Client: The target is an XRE family transcriptional regulator from Corynebacterium.

Target sequence: MTNATHLAGVIPAWEVRHRIQRAREVAGLRQPQLAEAIGVSRATLANVEQGVREPRRGELIAIAFATGVDLQWLETGNAPAGNDPEGGVMVGHQGLEPRTR

Starting antibody Fv: VH: EVQLVESGGGLVQPGGSLRLSCAASGFTVSLHPMNWVRQAPGKGLEWVGEIRHIANKSTTHYAESVKGRFTISRDDSKNSLYLQMNSLKTEDTAVYYCARQIYGYLPDVGGDILLGPWGQGTTVTVSS VL: DIVMTQTPLSLSVTPGQPASISCKSSQSLLHRYGFTLLNWVLQKPGQSPQRLIYEVSNRDSGVPDRFSGSGSGTDFTLKISRVEAEDVGVYYCMQILKPTTFGQGTKLEIK

In silico complex, binder last:
């Protein structure tokens, strides 16, 4: 279906792997450090960040606790509406400016 | 193997100060929330305070009974946790434990929050 | 602060018999991420505390299957299906949803 003659530029979607990498970077952690903090091997975390496999929800929850980022944002890319329980930290850029490492 | 060894306890007069140490091995202290818990003679366990993960700016929180008198800190180069205790009172007499808090992965539950393992404790006696 | 209330505070059990310990919290221990942040800790005589059960019902590594935890919200139970001599000690429930608090402890003894 075509509804417009003036399409806006494409905004690339933030995949969950990009949000995980961003969460780690905002927390000031390298891959081995986050892997230790959440109880997985560095290779496991690397595979998730590279998109080799999808993260399990348990891994996302552990990452949220270890980095202080919000789980809803990590899971969906959307900002949370609720209170911030213990350990939560709002990400200031909420996936708008991805960085690669 | 993860191990925690507390030290620095002793006998001190009311109003005095002591610094407790918790030497960690098998893990990186700055990558985990760390806690102090105490147990007065013949009594139950009482949480003293925590220092959070370095990613959470290493913020500290304390039980009301010690707030303003105790300070938790960490030395990453020595992989050690500290409890600075000032203005000590007789009710601070206890065995003091350090304990790691971890965010583990469980396949079907998600991450969890565990308190442990624990050190063997160091005894602080505050009396005249 | 979240108040944790254990009953009974003392329990004397014949070996081989079951034991049950109740723990009630002054508010729900359900975290918004879906965890119920209730743990059980055992302190054997002369030893430091050790983890027993985490998140209501999960046994820590090396904990025998005769130990089981259950409950939700504000009401929790630790059960030992068949008490053995090595189970003596003080059992604490604890919460980590807010600044950590412990129940008063339940001393388990063998008759």
């Amino acid at each position: 279906m075509t509804n417009a003659t003036h399409l806006a530029g494409v905004i690339p979607a933030w995949e969950v792997r990009h949000r995980i990498q961003r969460a780690r970077e905002v927390a000031g952690l390298r891959q081995p450090q986050l892997a230790e903090a959440i109880g997985v091997s560095r290779a496991t975390l690397a595979n998730v960040e590279q998109g080799v496999r999808e993260p399990r929800r348990g891994e996302l929850i552990a990452i949220a606790f270890a980095t202080g980022v919000d789980l809803q944002w990590l899971e969906t890319g959307n900002a949370p509406a609720g209170n911030d329980p213990e350990g939560g930290v709002m990400v200031g850029h909420q996936g708008l400016e991805p960085r690669t490492r | 193997e993860v191990q925690l060894v507390e030290s620095g306890g002793g006998l001190v007069q009311p109003g005095g100060s002591l610094r407790l140490s918790c030497a960690a091995s098998g893990f990186t202290v700055s990558l985990h929330p760390m806690n102090w818990v105490r147990q007065a003679p013949g009594k139950g366990l009482e949480w003293v305070g925590e220092i959070r993960h370095i990613a959470n700016k290493s913020t500290t929180h304390y039980a009301e009974s010690v707030k303003g008198r105790f300070t938790i800190s960490r030395d990453d180069s020595k992989n050690s946790l500290y409890l600075q205790m000032n203005s000590l009172k007789t009710e601070d007499t206890a065995v003091y434990y350090c304990a790691r808090q971890i965010y583990g992965y469980l396949p079907d539950v998600g991450g969890d929050i565990l308190l442990g393992p624990w050190g063997q404790g160091t005894t602080v006696t505050v009396s005249s | 602060d979240i108040v944790m209330t254990q009953t009974p505070l003392s329990l004397s059990v014949t070996p081989g018999q079951p034991a049950s310990i109740s723990c009630k919290s002054s508010q729900s221990l359900l975290h918004r991420y879906g965890f119920t942040l209730l743990n059980w800790v055992l302190q054997k005589p002369g030893q430091s505390p050790q983890r027993l059960i985490y998140e209501v019902s999960n046994r820590d590594s090396g904990v025998p299957d005769r130990f089981s935890g259950s409950g939700s919200g504000t009401d929790f139970t630790l059960k030992i299906s068949r008490v053995e001599a090595e189970d003596v000690g003080v059992y604490y429930c604890m919460q980590i949803l807010k600044p950590t608090t412990f129940g008063q402890g339940t001393k388990l003894e063998i008759k």

Consultant: Every structure and every effect on binding here is a computational prediction, not a measurement.

Client: With H: and L: marking the heavy and light chains, each numbered sequentially, what does H:p.Leu31Ser do?

Consultant: The modelled interaction gets far weaker. In CDR-H1, H:Leu31 rests against the target's Gln33 and Glu36, both in a helix. Serine is probably too short and polar to cover that surface, though the variant has no reliable pose to confirm this. The starting design remains the incumbent.

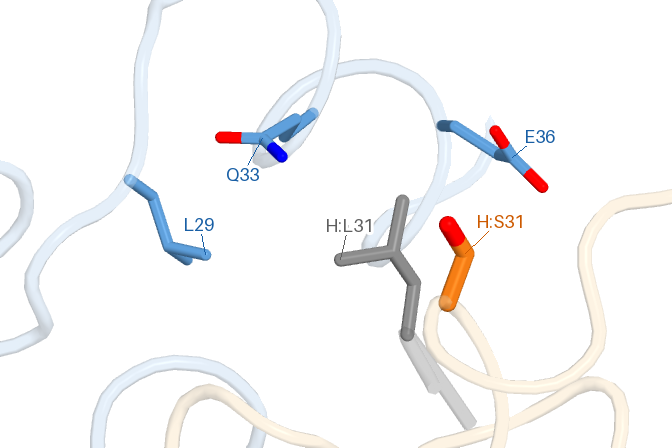
H:p.Leu31Ser laid onto the earlier pose near target Leu29, Gln33 and Glu36, with the old side chain gray, the new one orange and target residues blue. In every panel, a dashed line is a polar contact in that particular model; the text counts only contacts that most of the models share.

Client: What about H:p.Gly111Ser, in CDR-H3?

Consultant: It strengthens the modelled interaction and is carried forward. Glycine only grazes the target's Ile61, whereas serine sits against Gly58 and Ile61 and hydrogen-bonds to the Gly58 backbone. The pose shifts, bringing H:His53 against target Ala66 and giving H:Tyr105 a backbone-to-backbone hydrogen bond with target Ile38. The benefit may come from both filling a small gap and reseating the loops.

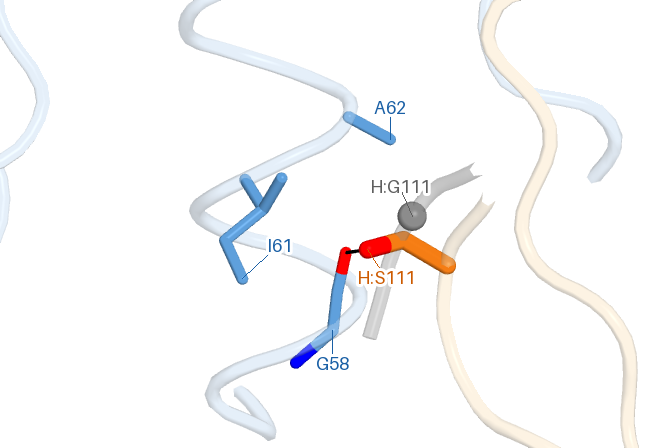
H:p.Gly111Ser beside target Gly58, Ile61 and Ala62.

Client: And H:p.His53Asn, in CDR-H2?

Consultant: The modelled interaction becomes far stronger, making this variant the incumbent. Asparagine keeps histidine's hydrogen bond to the target's Ala66 backbone but gives up the packing there. As the binder shifts, H:Asn56 bonds to the backbone of target Phe65, and L:Pro99 meets target Arg101. A smaller polar side chain plausibly lets the loop settle against the exposed backbone near the helix end.

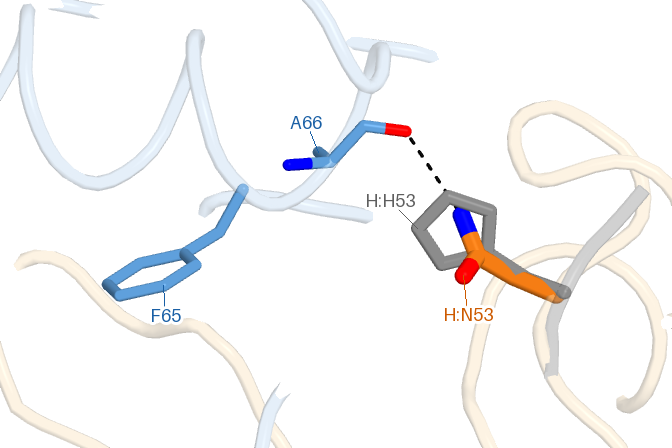
H:p.His53Asn near target Phe65 and Ala66, with the old binder laid onto the new pose.

Client: How does a variant combining H:p.Phe27Pro, H:p.Ser111Asp, L:p.Phe35Tyr and L:p.Leu97Tyr fare?

Consultant: Its modelled interaction is far weaker, with no dependable pose, so the incumbent stays. Beforehand, H:Phe27 brushes target Glu36, H:Ser111 lies against target Gly58 and Ile61, L:Phe35 covers target Ile61 and Phe65, and L:Leu97 has no consistent partner. Proline could distort CDR-H1, or the added charge and hydroxyl could suit the surface around Ile61 poorly. No single edit can be blamed.

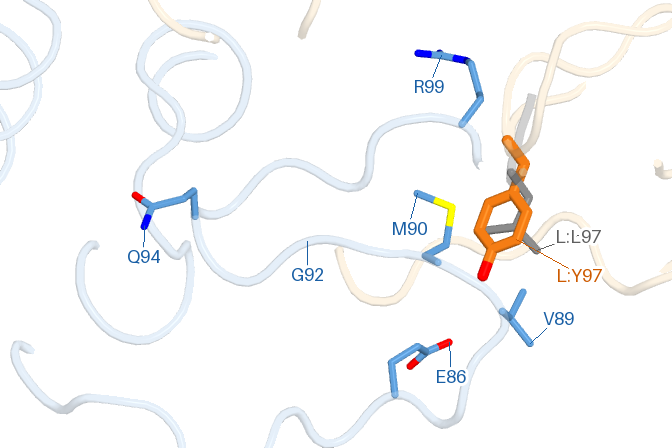
L:p.Leu97Tyr with target Glu86, Val89, Met90, Gly92, Gln94 and Arg99.

Client: What about H:p.Thr28Tyr, H:p.Asn53Trp, H:p.Ile113Ala and L:p.Lys98Leu together?

Consultant: They greatly weaken the modelled interaction, and none is kept. In the incumbent, H:Thr28 hydrogen-bonds to target Glu36, H:Asn53 bonds to the backbone of target Ala66, and H:Ile113 leans on target Phe65, while L:Lys98 makes no lasting contact. Putting large rings at small polar sites or trimming the isoleucine could each hurt, but the variant cannot be placed reliably and the effects cannot be separated.

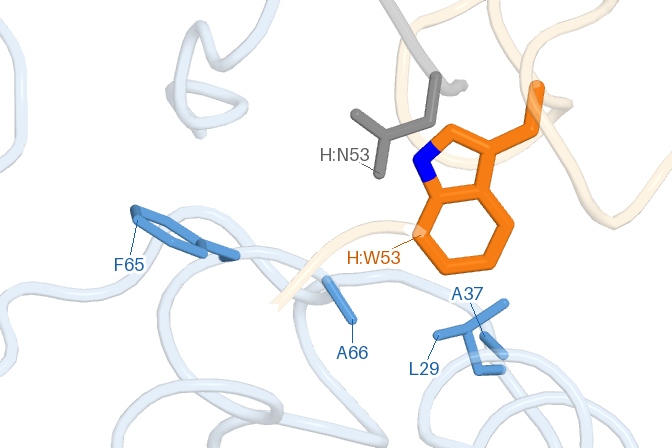
H:p.Asn53Trp with target Leu29, Ala37, Phe65 and Ala66.

Client: And H:p.Arg52Ile, H:p.Asn56Ser, H:p.Gln101Ile and L:p.Lys98Glu?

Consultant: The modelled interaction gets much weaker, so the incumbent holds. H:Ser56 only skims the target's Phe65 and Gly68, lacking asparagine's bond to the Phe65 backbone, and the shifted pose separates L:Pro99 from target Arg101. The other edited positions previously had no stable contacts. Now H:Ile52 lies against target His93 and Gln94, while H:Ile101 and L:Glu98 graze that stretch. The lost hydrogen bond may matter, though this variant does not isolate it.

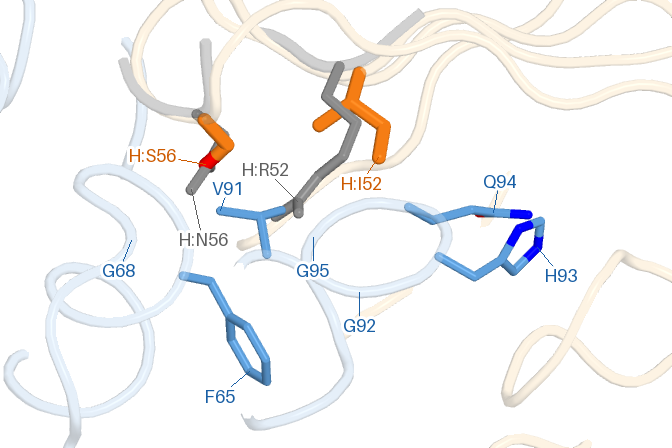
H:p.Arg52Ile and H:p.Asn56Ser with target Phe65, Gly68 and Val91 through Gly95.

Client: What does H:p.Tyr103Leu do in CDR-H3?

Consultant: It weakens the modelled interaction and is dropped. Leucine contacts the target's Phe65, as tyrosine does, but the pose moves: H:His32 gains a hydrogen bond to target Glu36, and L:Pro99 loses target Arg101. A flat aromatic ring may fit beside Phe65 better than a branched side chain.

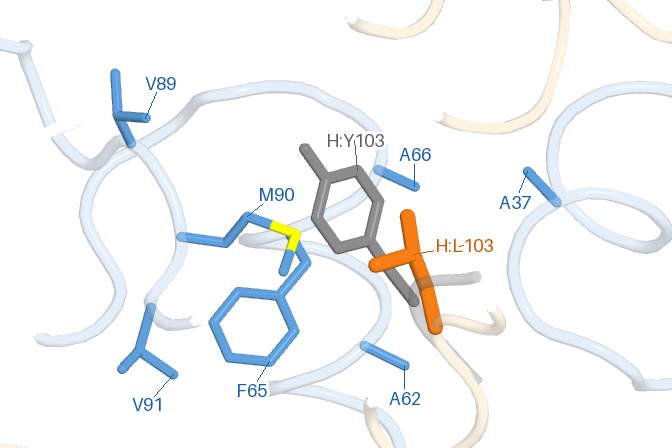
H:p.Tyr103Leu with target residues including Ala37, Ala62, Phe65 and Ala66.

Client: And H:p.Tyr103Met at the same position?

Consultant: Again the modelled interaction is weaker than the incumbent's. Methionine also reaches target Phe65, and L:Pro99 again leaves target Arg101 as the pose shifts. Neither a branched nor a flexible hydrophobic residue matches tyrosine, suggesting that its ring, its hydroxyl or both contribute. H:Tyr103 stays.

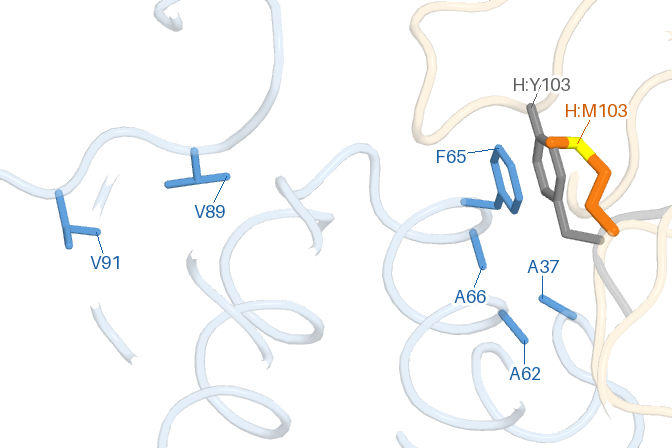
H:p.Tyr103Met with target Ala37, Ala62, Phe65, Ala66, Val89 and Val91.

Client: How about H:p.Ala55Glu, in CDR-H2?

Consultant: The modelled interaction weakens sharply, and alanine is retained. Its methyl group nestles against the target's Ala27 and Thr67, while the glutamate variant finds no trustworthy pose. That spot probably lacks room for a long, charged side chain.

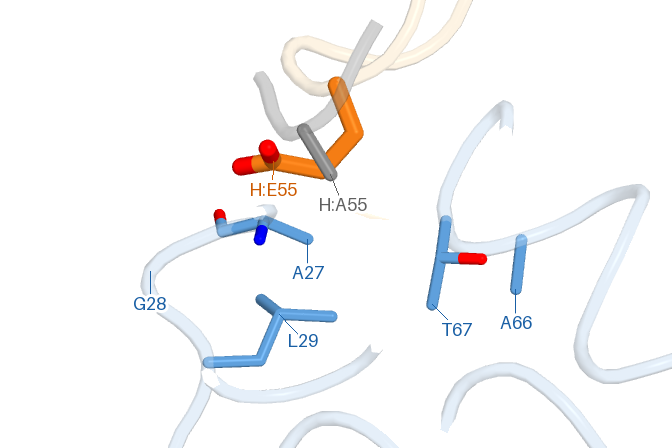
H:p.Ala55Glu with target Ala27, Gly28, Leu29, Ala66 and Thr67.

Client: What happens with L:p.Phe35Leu, in CDR-L1?

Consultant: The modelled interaction gets stronger, and this variant becomes the incumbent. Phenylalanine covers the target's Ile61 and Phe65, whereas leucine here keeps only Phe65. In the adjusted pose, L:Tyr33 gains a backbone hydrogen bond to target Arg57 and contact with target Ala64, so a smaller hydrophobic residue may let its neighbor seat better. L:Pro99 loses target Arg101, which suggests that contact is dispensable.

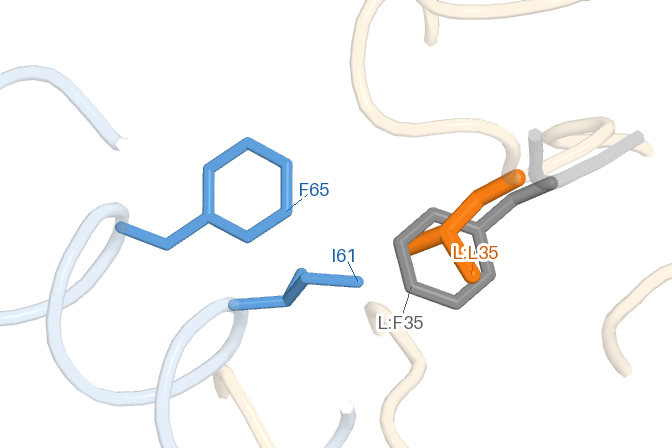
L:p.Phe35Leu beside target Ile61 and Phe65.

Client: And L:p.His31Glu, in that same loop?

Consultant: This gives a weaker modelled interaction, so histidine stays. Its ring lies against the target's Phe65, which glutamate hardly reaches, and the shifted pose takes L:Tyr33 off target Ala64. A carboxylate is probably a poorer partner for this nonpolar patch.

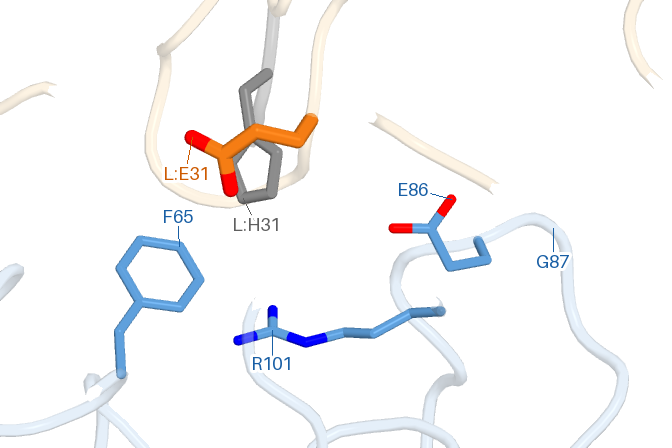
L:p.His31Glu with target Phe65, Glu86, Gly87 and Arg101.

Client: What does H:p.Ala55Ser do?

Consultant: The modelled interaction is essentially unchanged, and the incumbent keeps alanine. In the current pose, H:Ala55 lightly touches the target's Ala27, Leu29, Ala66 and Thr67. With a shift, serine settles against Ala27 and hydrogen-bonds to its backbone. That bond may only repay the cost of stripping water from the hydroxyl. Given the glutamate result, the site seems to prefer small, uncharged residues.

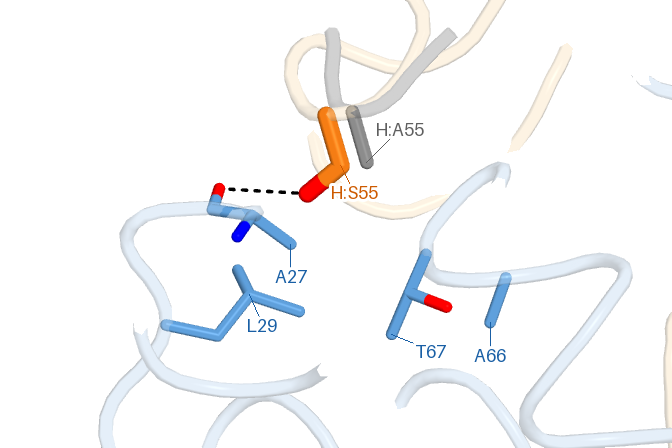
H:p.Ala55Ser among target Ala27, Leu29, Ala66 and Thr67.

Client: How does H:p.Thr28Lys fare in CDR-H1?

Consultant: It makes the modelled interaction weaker and is not kept. The backbone hydrogen bond to the target's Glu36 survives, but threonine's side-chain bond gives way to simple packing. No salt bridge appears despite the opposite charges, so a well-placed hydroxyl seems more useful here than a flexible positive side chain.

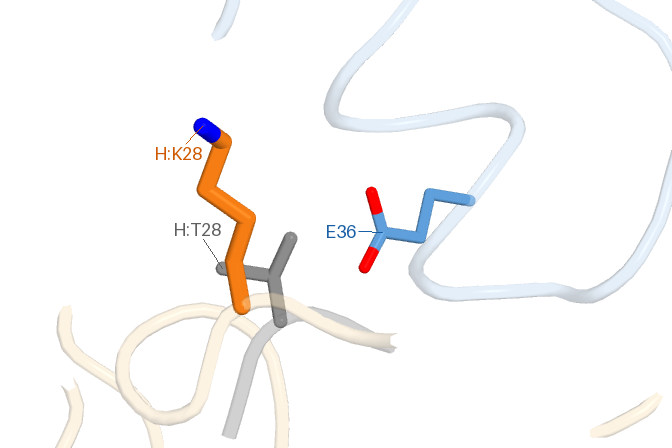
H:p.Thr28Lys beside target Glu36.

Client: What about H:p.Tyr105Leu, in CDR-H3?

Consultant: The modelled interaction weakens, leaving the incumbent in place. H:Tyr105 spreads across the target's Val40, Arg56, Gly58 and Glu59, and its backbone bonds to that of target Ile38. Leucine, in a shifted pose, merely brushes Gly58. Even the backbone bond goes, suggesting that the broad ring holds this part of the loop in position.

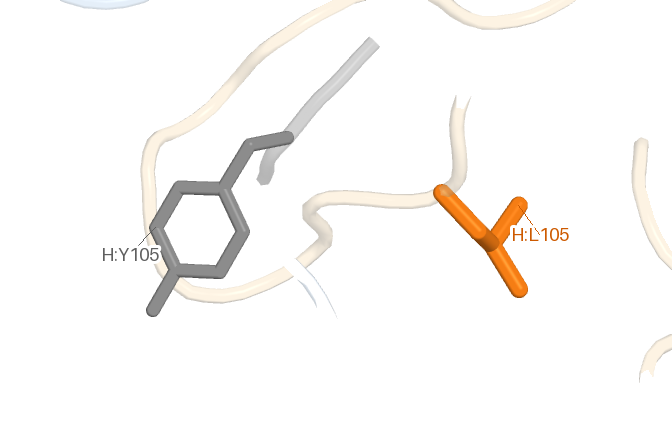
H:p.Tyr105Leu, with the old binder laid onto the new pose and no target residue near enough to draw.

Client: And L:p.Tyr33Leu, in CDR-L1?

Consultant: The modelled interaction becomes far weaker, so tyrosine remains. It contacts the target's Ile61, Ala64, Phe65 and Leu71, with hydrogen bonds to Arg57 and the Leu71 backbone. Leucine retains only the packing against Phe65 and Leu71. As the binder moves, L:His31 leaves target Phe65 and L:Arg32 loses its salt bridge with target Asp70. New contacts, from H:Glu50 to target His93 and from H:Ile113 and L:His31 to target Leu96, do not compensate. Tyrosine appears to anchor the whole loop.

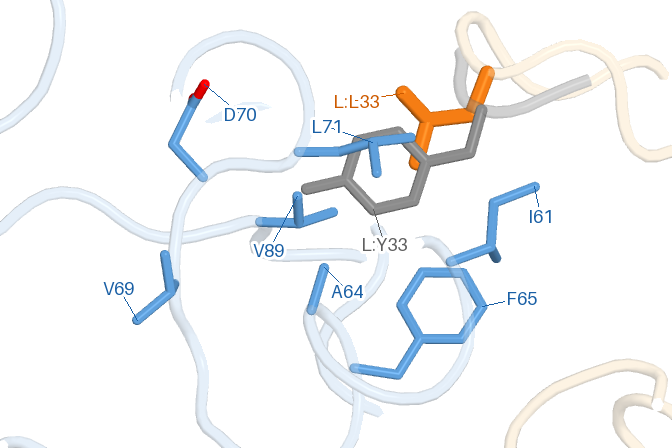
L:p.Tyr33Leu with target residues including Ile61, Ala64, Phe65, Asp70 and Leu71.

Client: What comes of L:p.Leu35Asp?

Consultant: A much weaker modelled interaction, and the incumbent stands. Leucine rests on the target's Phe65, while aspartate, in an altered pose, only grazes target Ile61. Since leucine outperforms both phenylalanine and aspartate, this position seems to need moderate size together with nonpolar character.

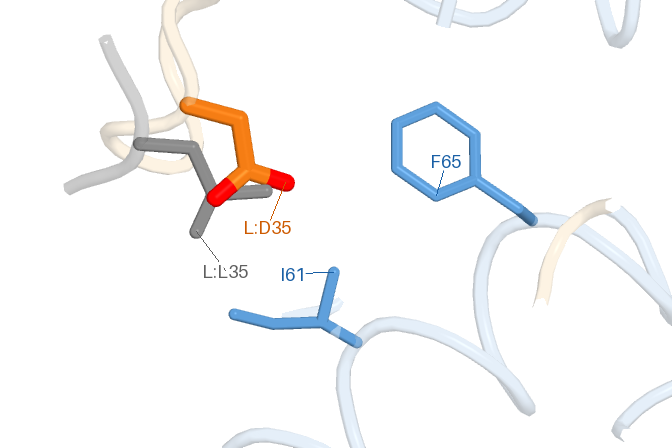
L:p.Leu35Asp beside target Ile61 and Phe65.

Client: How about H:p.His32Tyr, H:p.Leu106Ser, H:p.Asp112Lys and L:p.Lys98Gly together?

Consultant: The modelled interaction gets stronger, and all four edits enter the incumbent. In CDR-H1, H:His32 contacts the target's Ala37, whereas tyrosine covers both Glu36 and Ala37 and hydrogen-bonds to the Glu36 backbone. The two CDR-H3 positions have no consistent target contact before or after, and L:Gly98 gains just a faint touch on target Gln94. Tyrosine's longer reach is a plausible contributor, but the other edits could affect loop shape or charge, so the credit belongs to the set.

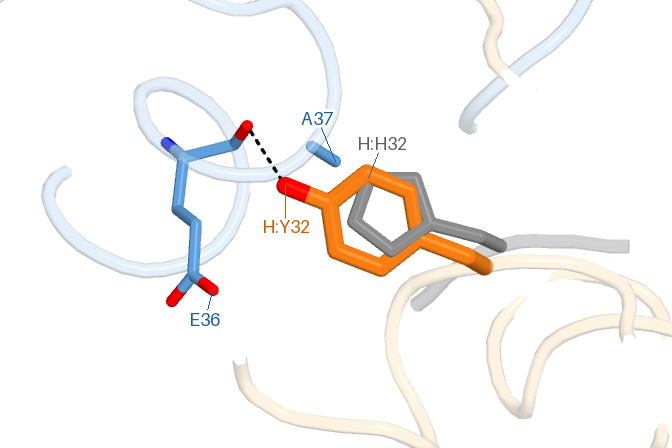
H:p.His32Tyr beside target Glu36 and Ala37.

Client: Which design ranks best overall?

Consultant: That variant, whose modelled interaction is far stronger than the starting design's and whose interface is predicted with confidence. It carries H:p.His32Tyr, H:p.His53Asn, H:p.Leu106Ser, H:p.Gly111Ser, H:p.Asp112Lys, L:p.Phe35Leu and L:p.Lys98Gly.

Its sequence: VH: EVQLVESGGGLVQPGGSLRLSCAASGFTVSLYPMNWVRQAPGKGLEWVGEIRNIANKSTTHYAESVKGRFTISRDDSKNSLYLQMNSLKTEDTAVYYCARQIYGYSPDVGSKILLGPWGQGTTVTVSS VL: DIVMTQTPLSLSVTPGQPASISCKSSQSLLHRYGLTLLNWVLQKPGQSPQRLIYEVSNRDSGVPDRFSGSGSGTDFTLKISRVEAEDVGVYYCMQILGPTTFGQGTKLEIK

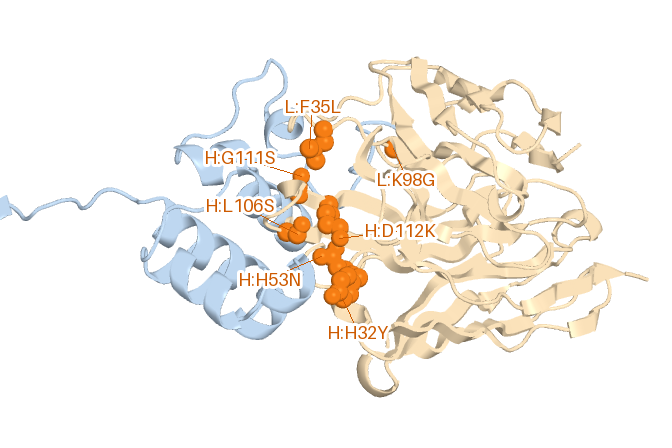
The whole final complex, with the target pale blue, the binder pale orange and side chains that differ from the start as orange spheres.

Client: So what does this target want from a binder?

Consultant: The predictions favor rings and hydrophobic side chains around the target's Ile61 and Phe65. That means tyrosine at L:33 and H:103, histidine at L:31 and leucine at L:35, with H:Ile113 alongside. Nearby, they favor compact residues: asparagine at H:53 to bond with the target's backbone, serine at H:111, and alanine or serine at H:55.

Around the target's Glu36, they favor threonine's hydroxyl at H:28 and leucine's bulk at H:31, while H:Tyr105 spans the surface from target Ile38 to Glu59. H:Tyr32, H:Asn56, the L:Arg32 salt bridge and contacts with target Gly92 through Leu96 also feature in the best model, though no variant isolates their worth.

The predictions disfavor acidic residues at H:55, L:31 and L:35, lysine at H:28, serine at H:31, and leucine in place of H:Tyr103, H:Tyr105 or L:Tyr33.